Q: The target is ribonuclease VapC from Microcella: MIVVDASVLVALVSGSAEEVGRAAAALEEEPHWVVPEHTMIECVSAMRSMTLRGAMRTGRLADDVQQLVDLHLDVWPTEPLLGRVIALMQNVSAFDAAYLALAEELSAPFVTLDRRLASVPGIRCTVRVPGADDLSPSPRR

The starting binder is a nanobody, numbered sequentially: QVQLVESGGGLVQAEGSLRLSCLVSGDISDAYIMGWYRQAPGKQREFVARIPRSGSTYYADSVRGRFTISKDNSKKTLYLQMGSLQPEDTAVYYCRLIAEGDYWGQGTQVTVSS

Backbone model:
């Protein structure tokens, strides 16, 4: 299983062809996608911000939200994670801390487009950032 | 442009087996993630199974142990082997492919009689 950041999901659903490819490539290694319970609304909020900036047409929003629902994400409650969230939020936002705490709880990798999350002090999970050194069709790891 | 065509649906008795196929018109090796969904009359579409390019599989709890997703890149085909079928499995089954775009087939009807 992998814990998936809202940034990856928004890229997959609402991104350009290049962004969809990067997001999908990050998810292709593991079919079990896990998120904290706030993630669906976080994605919708990000998509709304994209329409306000003109980065996405407003008419796409309902269809893109349906594509997000069709991803069938395994949604986990955040209340059991709050102690760890508080410990982590010295260095990251509470929203980012929820992803990291969930990944630690599940002993699963966390996939994000934010490279800064890979270097957060004291994290106990592997953080993967897709496309950082992507050389297609280059050999892997 | 990718097109998906499902086949292999039909009428089957409870406890029976059926194999669904999804033929892809494009290059299936470029697909990052493929999967099966189903929709019963009056219900929302639900996830059945997915298989990313790596070949690892993930199933909905309702079908785990009874259904098997697989693919054959040389035949450009995604499969769903369905065993121990029950009347609750009656639905239209759709295949889905995520590559540079998100593609759906038109569906194939599966009807399980008691």

Where do they meet?

A: On two target helices, around Ala24–Glu28 and Asp70–Leu71, and nearby loop and strand residues, including Pro31, His32, Trp33 and His72. All structures and changes in binding described here are computed, not measured.

Q: What does Arg50Thr/Pro52Gly do to the binder's CDR2?

A: Arg50 hydrogen-bonds to the target backbone at Pro31, Leu71 and His72 and rests against Trp33; Pro52 meets target Glu28 and Pro31. Predicted affinity is far lower, and no reliable pose emerges. Both replacements are smaller, probably leaving those contacts out of reach.

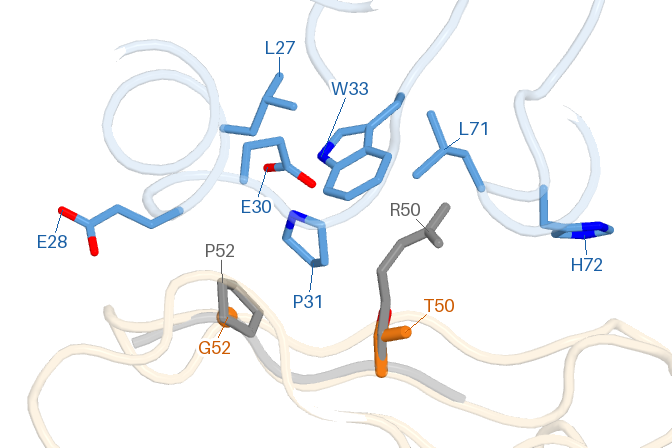
Arg50Thr/Pro52Gly overlaid on the earlier pose near target Pro31, Trp33 and Leu71, with old side chains gray, new ones orange and target residues blue. In every panel, a dashed line is a polar contact in that particular model; only those that persist from model to model count as bonds in the text.

Q: How about Ile33Met/Arg53Leu?

A: Ile33, in CDR1, lies against target Trp33, while Arg53, in CDR2, grazes target Glu28. The pair is predicted to impair binding severely. The pose is uncertain, so the contacts cannot explain why.

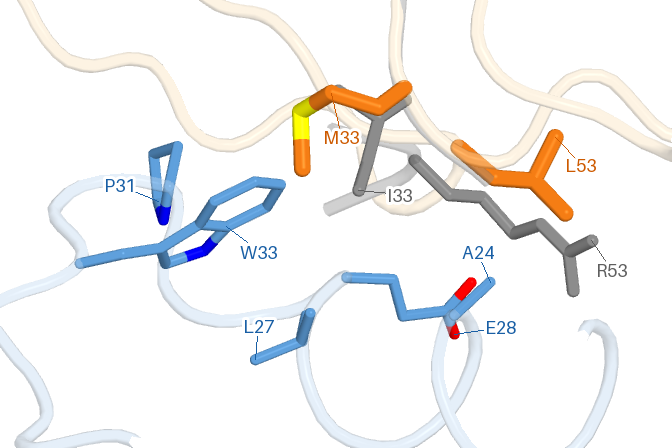
Ile33Met/Arg53Leu near target Glu28 and Trp33.

Q: And Arg50Gln alone?

A: This replaces the arginine linking two stretches of target backbone. Predicted affinity falls sharply, with no dependable pose. Glutamine can hydrogen-bond, but it presumably lacks the reach and multiple donors that arginine offers.

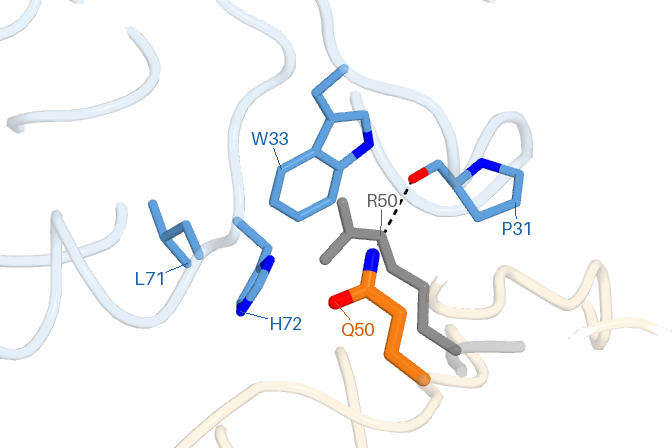
Arg50Gln near target Pro31, Trp33, Leu71 and His72.

Q: What happens with Ile33Glu/Thr57Val?

A: Ile33 leans on target Trp33, and CDR2's Thr57 only brushes target Pro31. Predicted affinity is much lower, and the binder's placement is unresolved. Burying a charge beside tryptophan could be costly, though neither swap is isolated.

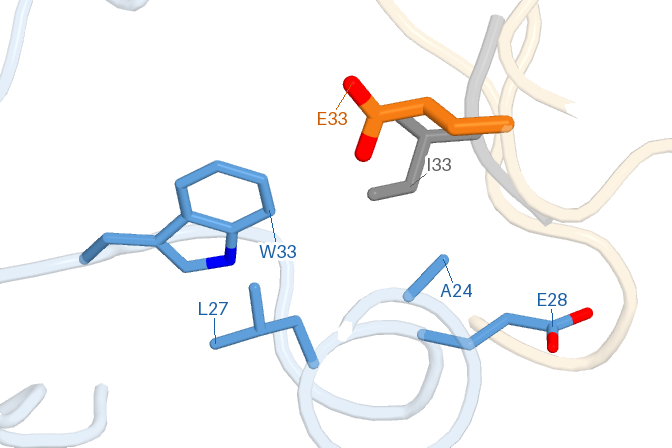
Ile33Glu near target Leu27, Glu28 and Trp33.

Q: What about Ser56Gly/Ala99Asp?

A: Ser56, in CDR2, sits against target Pro31; Ala99, in CDR3, skims target Val20. This candidate is predicted to improve binding and becomes the working design. Gly56 hardly reaches Pro31, and Asp99 lightly touches target Val20, Gly21 and Ala24. CDR1's contacts shift: Ala31 gains target Ala25 and Ile33 gains target Ala24 and Leu27, while Tyr32 leaves target Gly21 and Ala24. The benefit may be indirect, and neither swap can be credited alone.

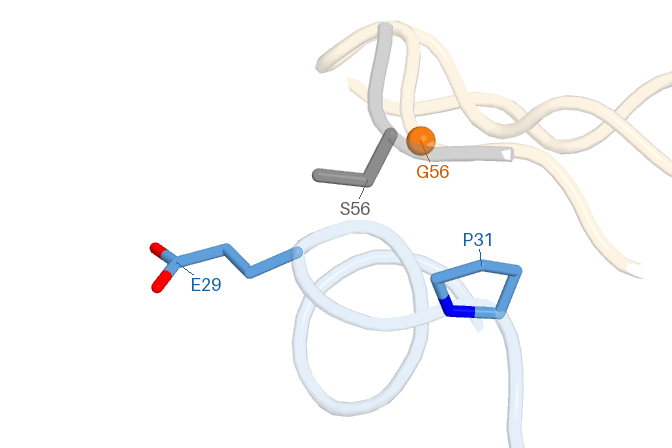
Ser56Gly near target Glu29 and Pro31.

Q: How does Ser54Asn/Tyr58Ser/Asp99Leu compare?

A: In CDR2, Ser54 hydrogen-bonds to the backbone of target Glu28, and Tyr58 covers target Pro31 and His32. Asp99 has only those light contacts. The combination is predicted to impair binding greatly, leaving no trustworthy pose. Losing the tyrosine ring is one plausible cause.

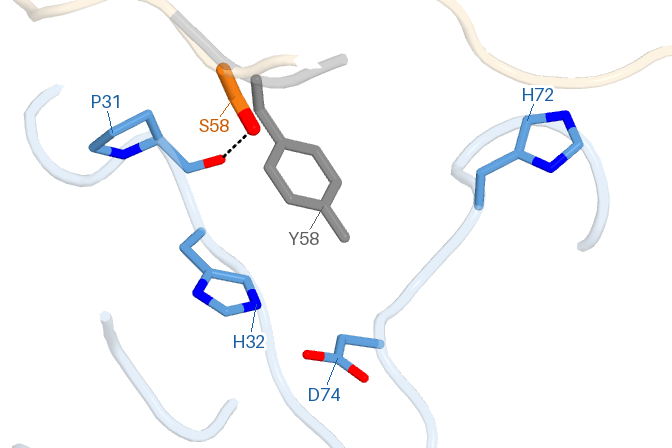
Tyr58Ser near target Pro31 and His32.

Q: And Ala31Ile?

A: The binder's Ala31 nestles against target Ala25. Predicted affinity is lower with isoleucine, although it reaches target Ala24 and Glu28 as well. Its branched side chain may fit awkwardly against the helix; the added contacts alone do not explain the decline.

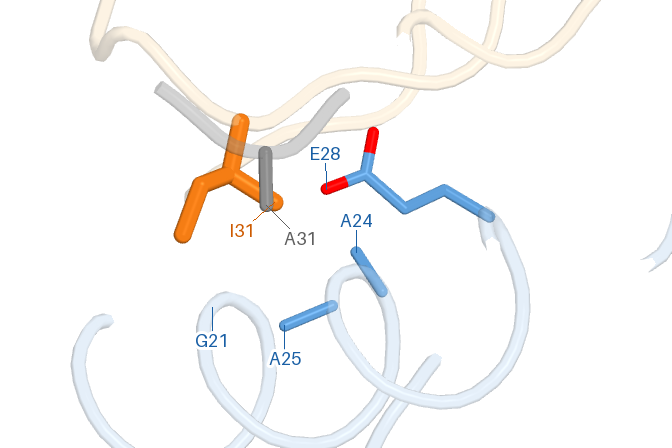
Ala31Ile near target Ala24, Ala25 and Glu28.

Q: What does Pro52Leu do?

A: Pro52 rests on target Glu28 and Pro31. The swap is predicted to improve binding and joins the working design. Leucine keeps both contacts and extends to target Trp33, probably filling hydrophobic space beyond proline's reach. Binder Tyr32 now meets target Val20, Gly21 and Ala24, while Ala31 and Ile33 give up their recently gained contacts.

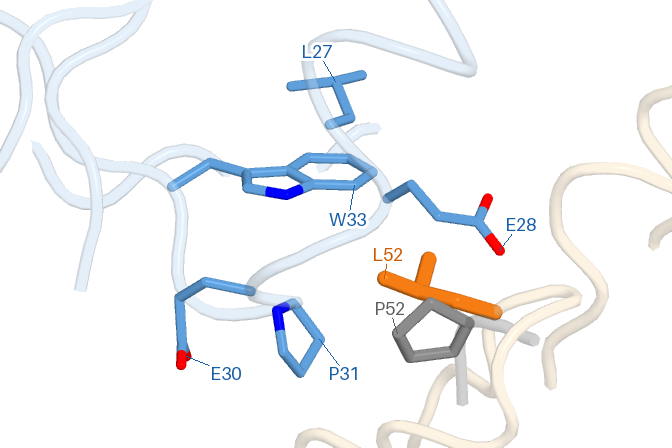
Pro52Leu near target Glu28, Pro31 and Trp33.

Q: What comes of Arg53Lys/Tyr58Asn?

A: Arg53 just reaches target Glu28, and Tyr58 lies over target Pro31 and His32. Predicted affinity drops steeply, without a convincing pose. Lysine preserves the charge, so the missing ring seems the likelier cause.

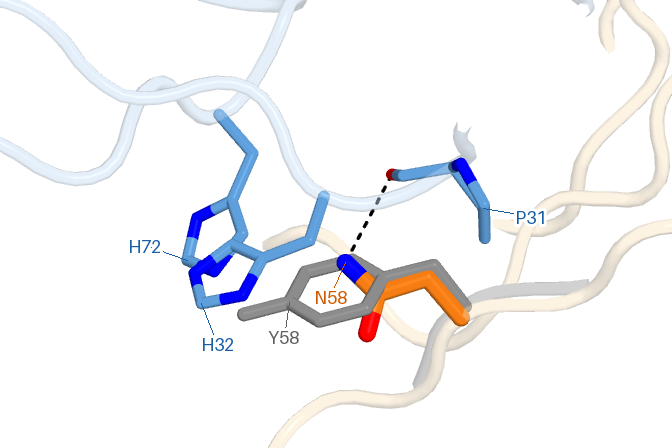
Tyr58Asn near target Pro31, His32 and His72.

Q: And Tyr32Phe/Tyr58Arg?

A: Tyr32 contacts target Val20, Gly21 and Ala24, and Tyr58 target Pro31 and His32. Together the swaps are predicted to impair binding heavily. Phe32 loses Val20; Arg58 keeps both partners and adds a hydrogen bond to His32. That bond may be a poor substitute for a flat aromatic surface, though either swap could contribute.

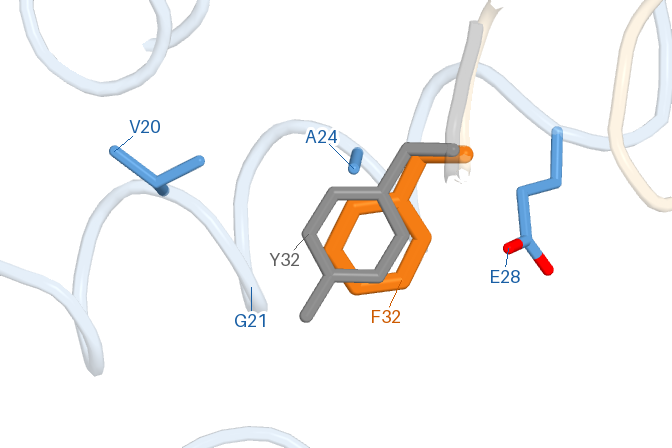
Tyr32Phe near target Val20, Gly21 and Ala24.

Q: How does Tyr32Phe/Ile33Leu/Ile98Leu fare?

A: Tyr32 has those same helix contacts, Ile33 by now touches target Leu12 and Trp33, and CDR3's Ile98 grazes target Leu71. Predicted affinity is higher, and all three enter the working design. Phe32 now sits among target Leu12, Ala24, Leu27, Glu28 and Trp33, a largely hydrophobic pocket that should suit a ring without a hydroxyl. Leu33 keeps only Trp33, and Leu98 brushes target Gln67 and Leu71. Phe32 did not reach this pocket in the previous candidate, so the leucines may help it settle.

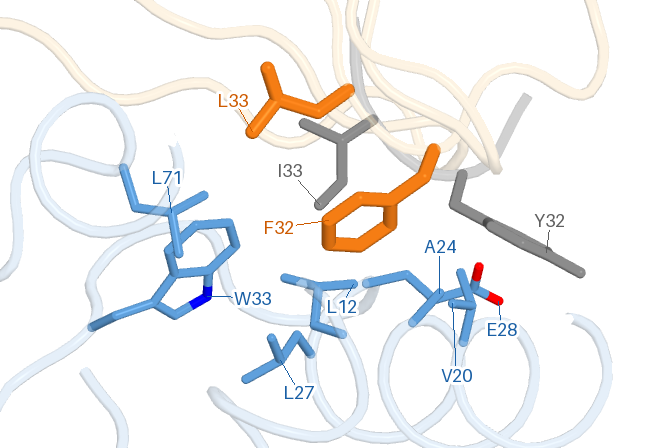
Tyr32Phe/Ile33Leu near target Leu12, Leu27 and Trp33.

Q: What about Arg50Asn/Arg96Phe?

A: Arg50 bonds to the target backbone at Pro31 and Leu71. Arg96, in CDR3, lies against target Asp70 and bonds to its backbone. Predicted affinity is far lower, with no credible pose. Asparagine is probably too short, and phenylalanine's side chain cannot hydrogen-bond.

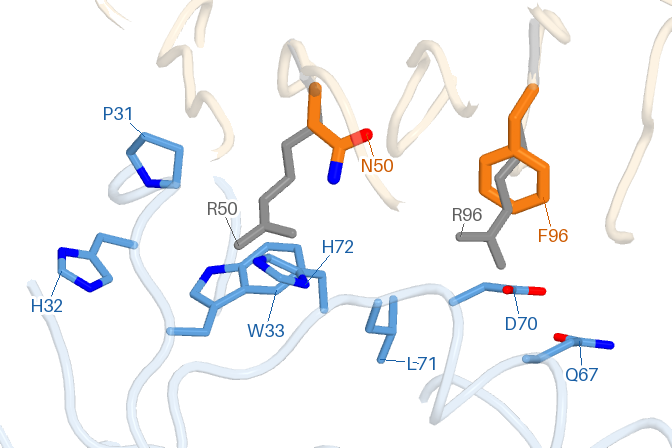
Arg50Asn/Arg96Phe overlaid on the earlier pose near target Pro31, Asp70 and Leu71.

Q: And Asp102Ser?

A: Asp102, in CDR3, touches target Gln67 and sits near the similarly charged Asp70. Predicted affinity is essentially unchanged, so the working design keeps aspartate. Serine removes the like-charge pairing but scarcely reaches Gln67, and binder Arg96 no longer nestles against Asp70. These effects may cancel.

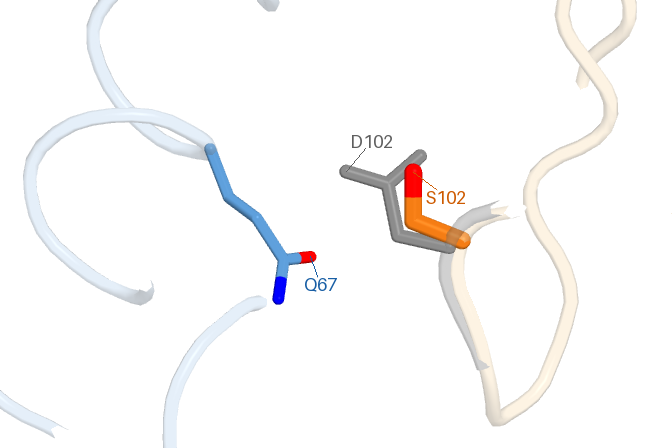
Asp102Ser near target Gln67.

Q: What does Tyr58Thr/Leu98Val do?

A: Tyr58 covers target Pro31 and His32, while Leu98 skims target Gln67 and Leu71. This candidate is predicted to impair binding substantially. Thr58 trades the ring's contacts for a hydrogen bond to Pro31's backbone, and Val98 makes no consistent contact. Lost surface coverage probably outweighs the new bond.

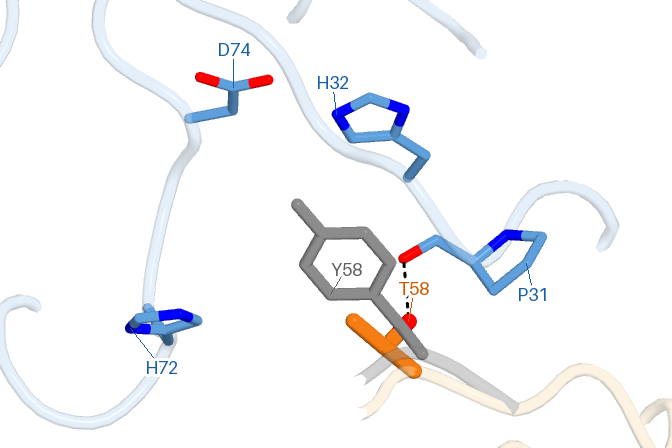
Tyr58Thr near target Pro31 and His32.

Q: How about Leu52Asp/Arg53Leu/Leu98Phe?

A: Leu52 meets target Glu28, Pro31 and Trp33, Arg53 now forms a salt bridge with Glu28, and Leu98 has its glancing contacts. Predicted affinity plunges, and the pose is indeterminate. Placing an acid beside Glu28 while removing its positive partner is likely unfavorable, though phenylalanine's bulk could also matter.

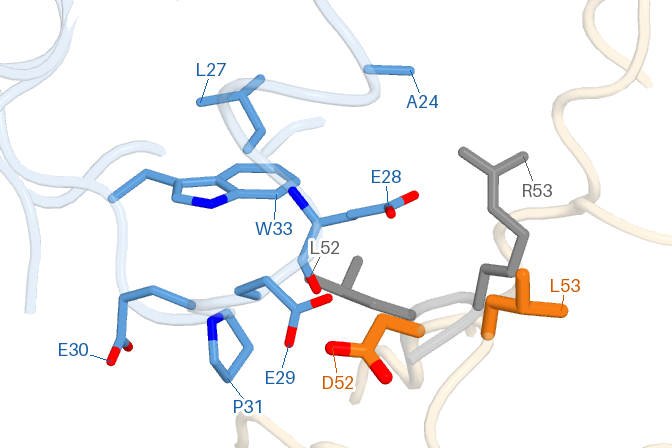
Leu52Asp/Arg53Leu overlaid on the earlier pose near target Glu28, Pro31 and Trp33.

Q: And Arg50Leu/Thr57Val/Arg96Thr?

A: Both arginines bond to target backbone, Arg50 at Pro31 and Leu71 and Arg96 at Asp70; Thr57 grazes target Pro31. The swaps are predicted to impair binding drastically, and no clear pose forms. Losing both long hydrogen-bond donors is the probable reason.

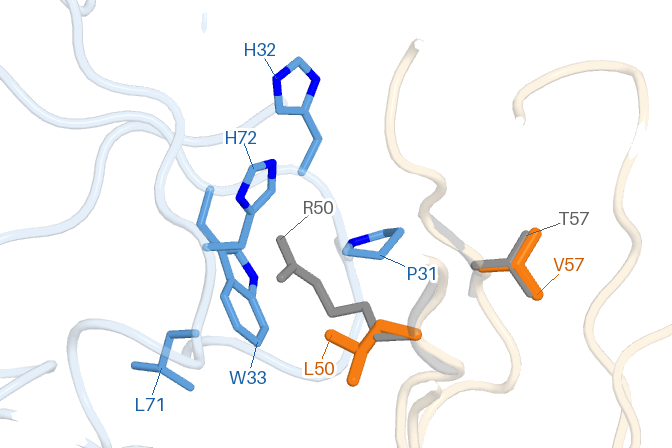
Arg50Leu/Thr57Val overlaid on the earlier pose near target Pro31, Trp33 and Leu71.

Q: Which design comes out best?

A: The one carrying Tyr32Phe/Ile33Leu/Pro52Leu/Ser56Gly/Ile98Leu/Ala99Asp. Its interface is confidently modelled, and its predicted affinity is far higher than the starting binder's.

Its sequence is: QVQLVESGGGLVQAEGSLRLSCLVSGDISDAFLMGWYRQAPGKQREFVARILRSGGTYYADSVRGRFTISKDNSKKTLYLQMGSLQPEDTAVYYCRLLDEGDYWGQGTQVTVSS

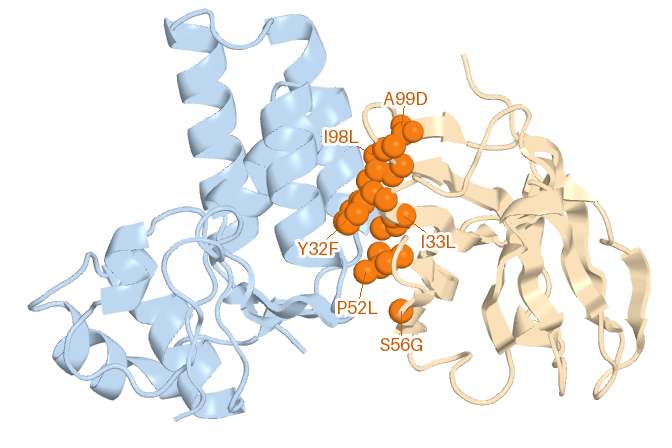
The whole final complex, with the target pale blue, the binder pale orange and side chains differing from the start as orange spheres.

Q: What does this target want from a binder?

A: The predictions favor hydrophobic side chains around target Trp33: Phe32 in the pocket by target Leu12 and Leu27, with Leu33 and Leu52 alongside. They favor Arg50 reaching the target backbone and Tyr58 covering target Pro31 and His32. Every candidate replacing either has far lower predicted affinity, though only Arg50 is changed alone.

Polar contacts complete the modelled interface. Binder Arg53 and Ser54 engage target Glu28, while Arg96 and the framework's Tyr37, Arg45 and Trp104 surround target Asp70. Framework Phe47 rests on target His72.

The predictions argue against shortening Arg50, trading Tyr58's ring for a hydrogen bond, or enlarging Ala31 to isoleucine. Acids at binder positions 33 and 52 and the loss of Arg96 also look unfavorable, though that evidence comes only from combined swaps.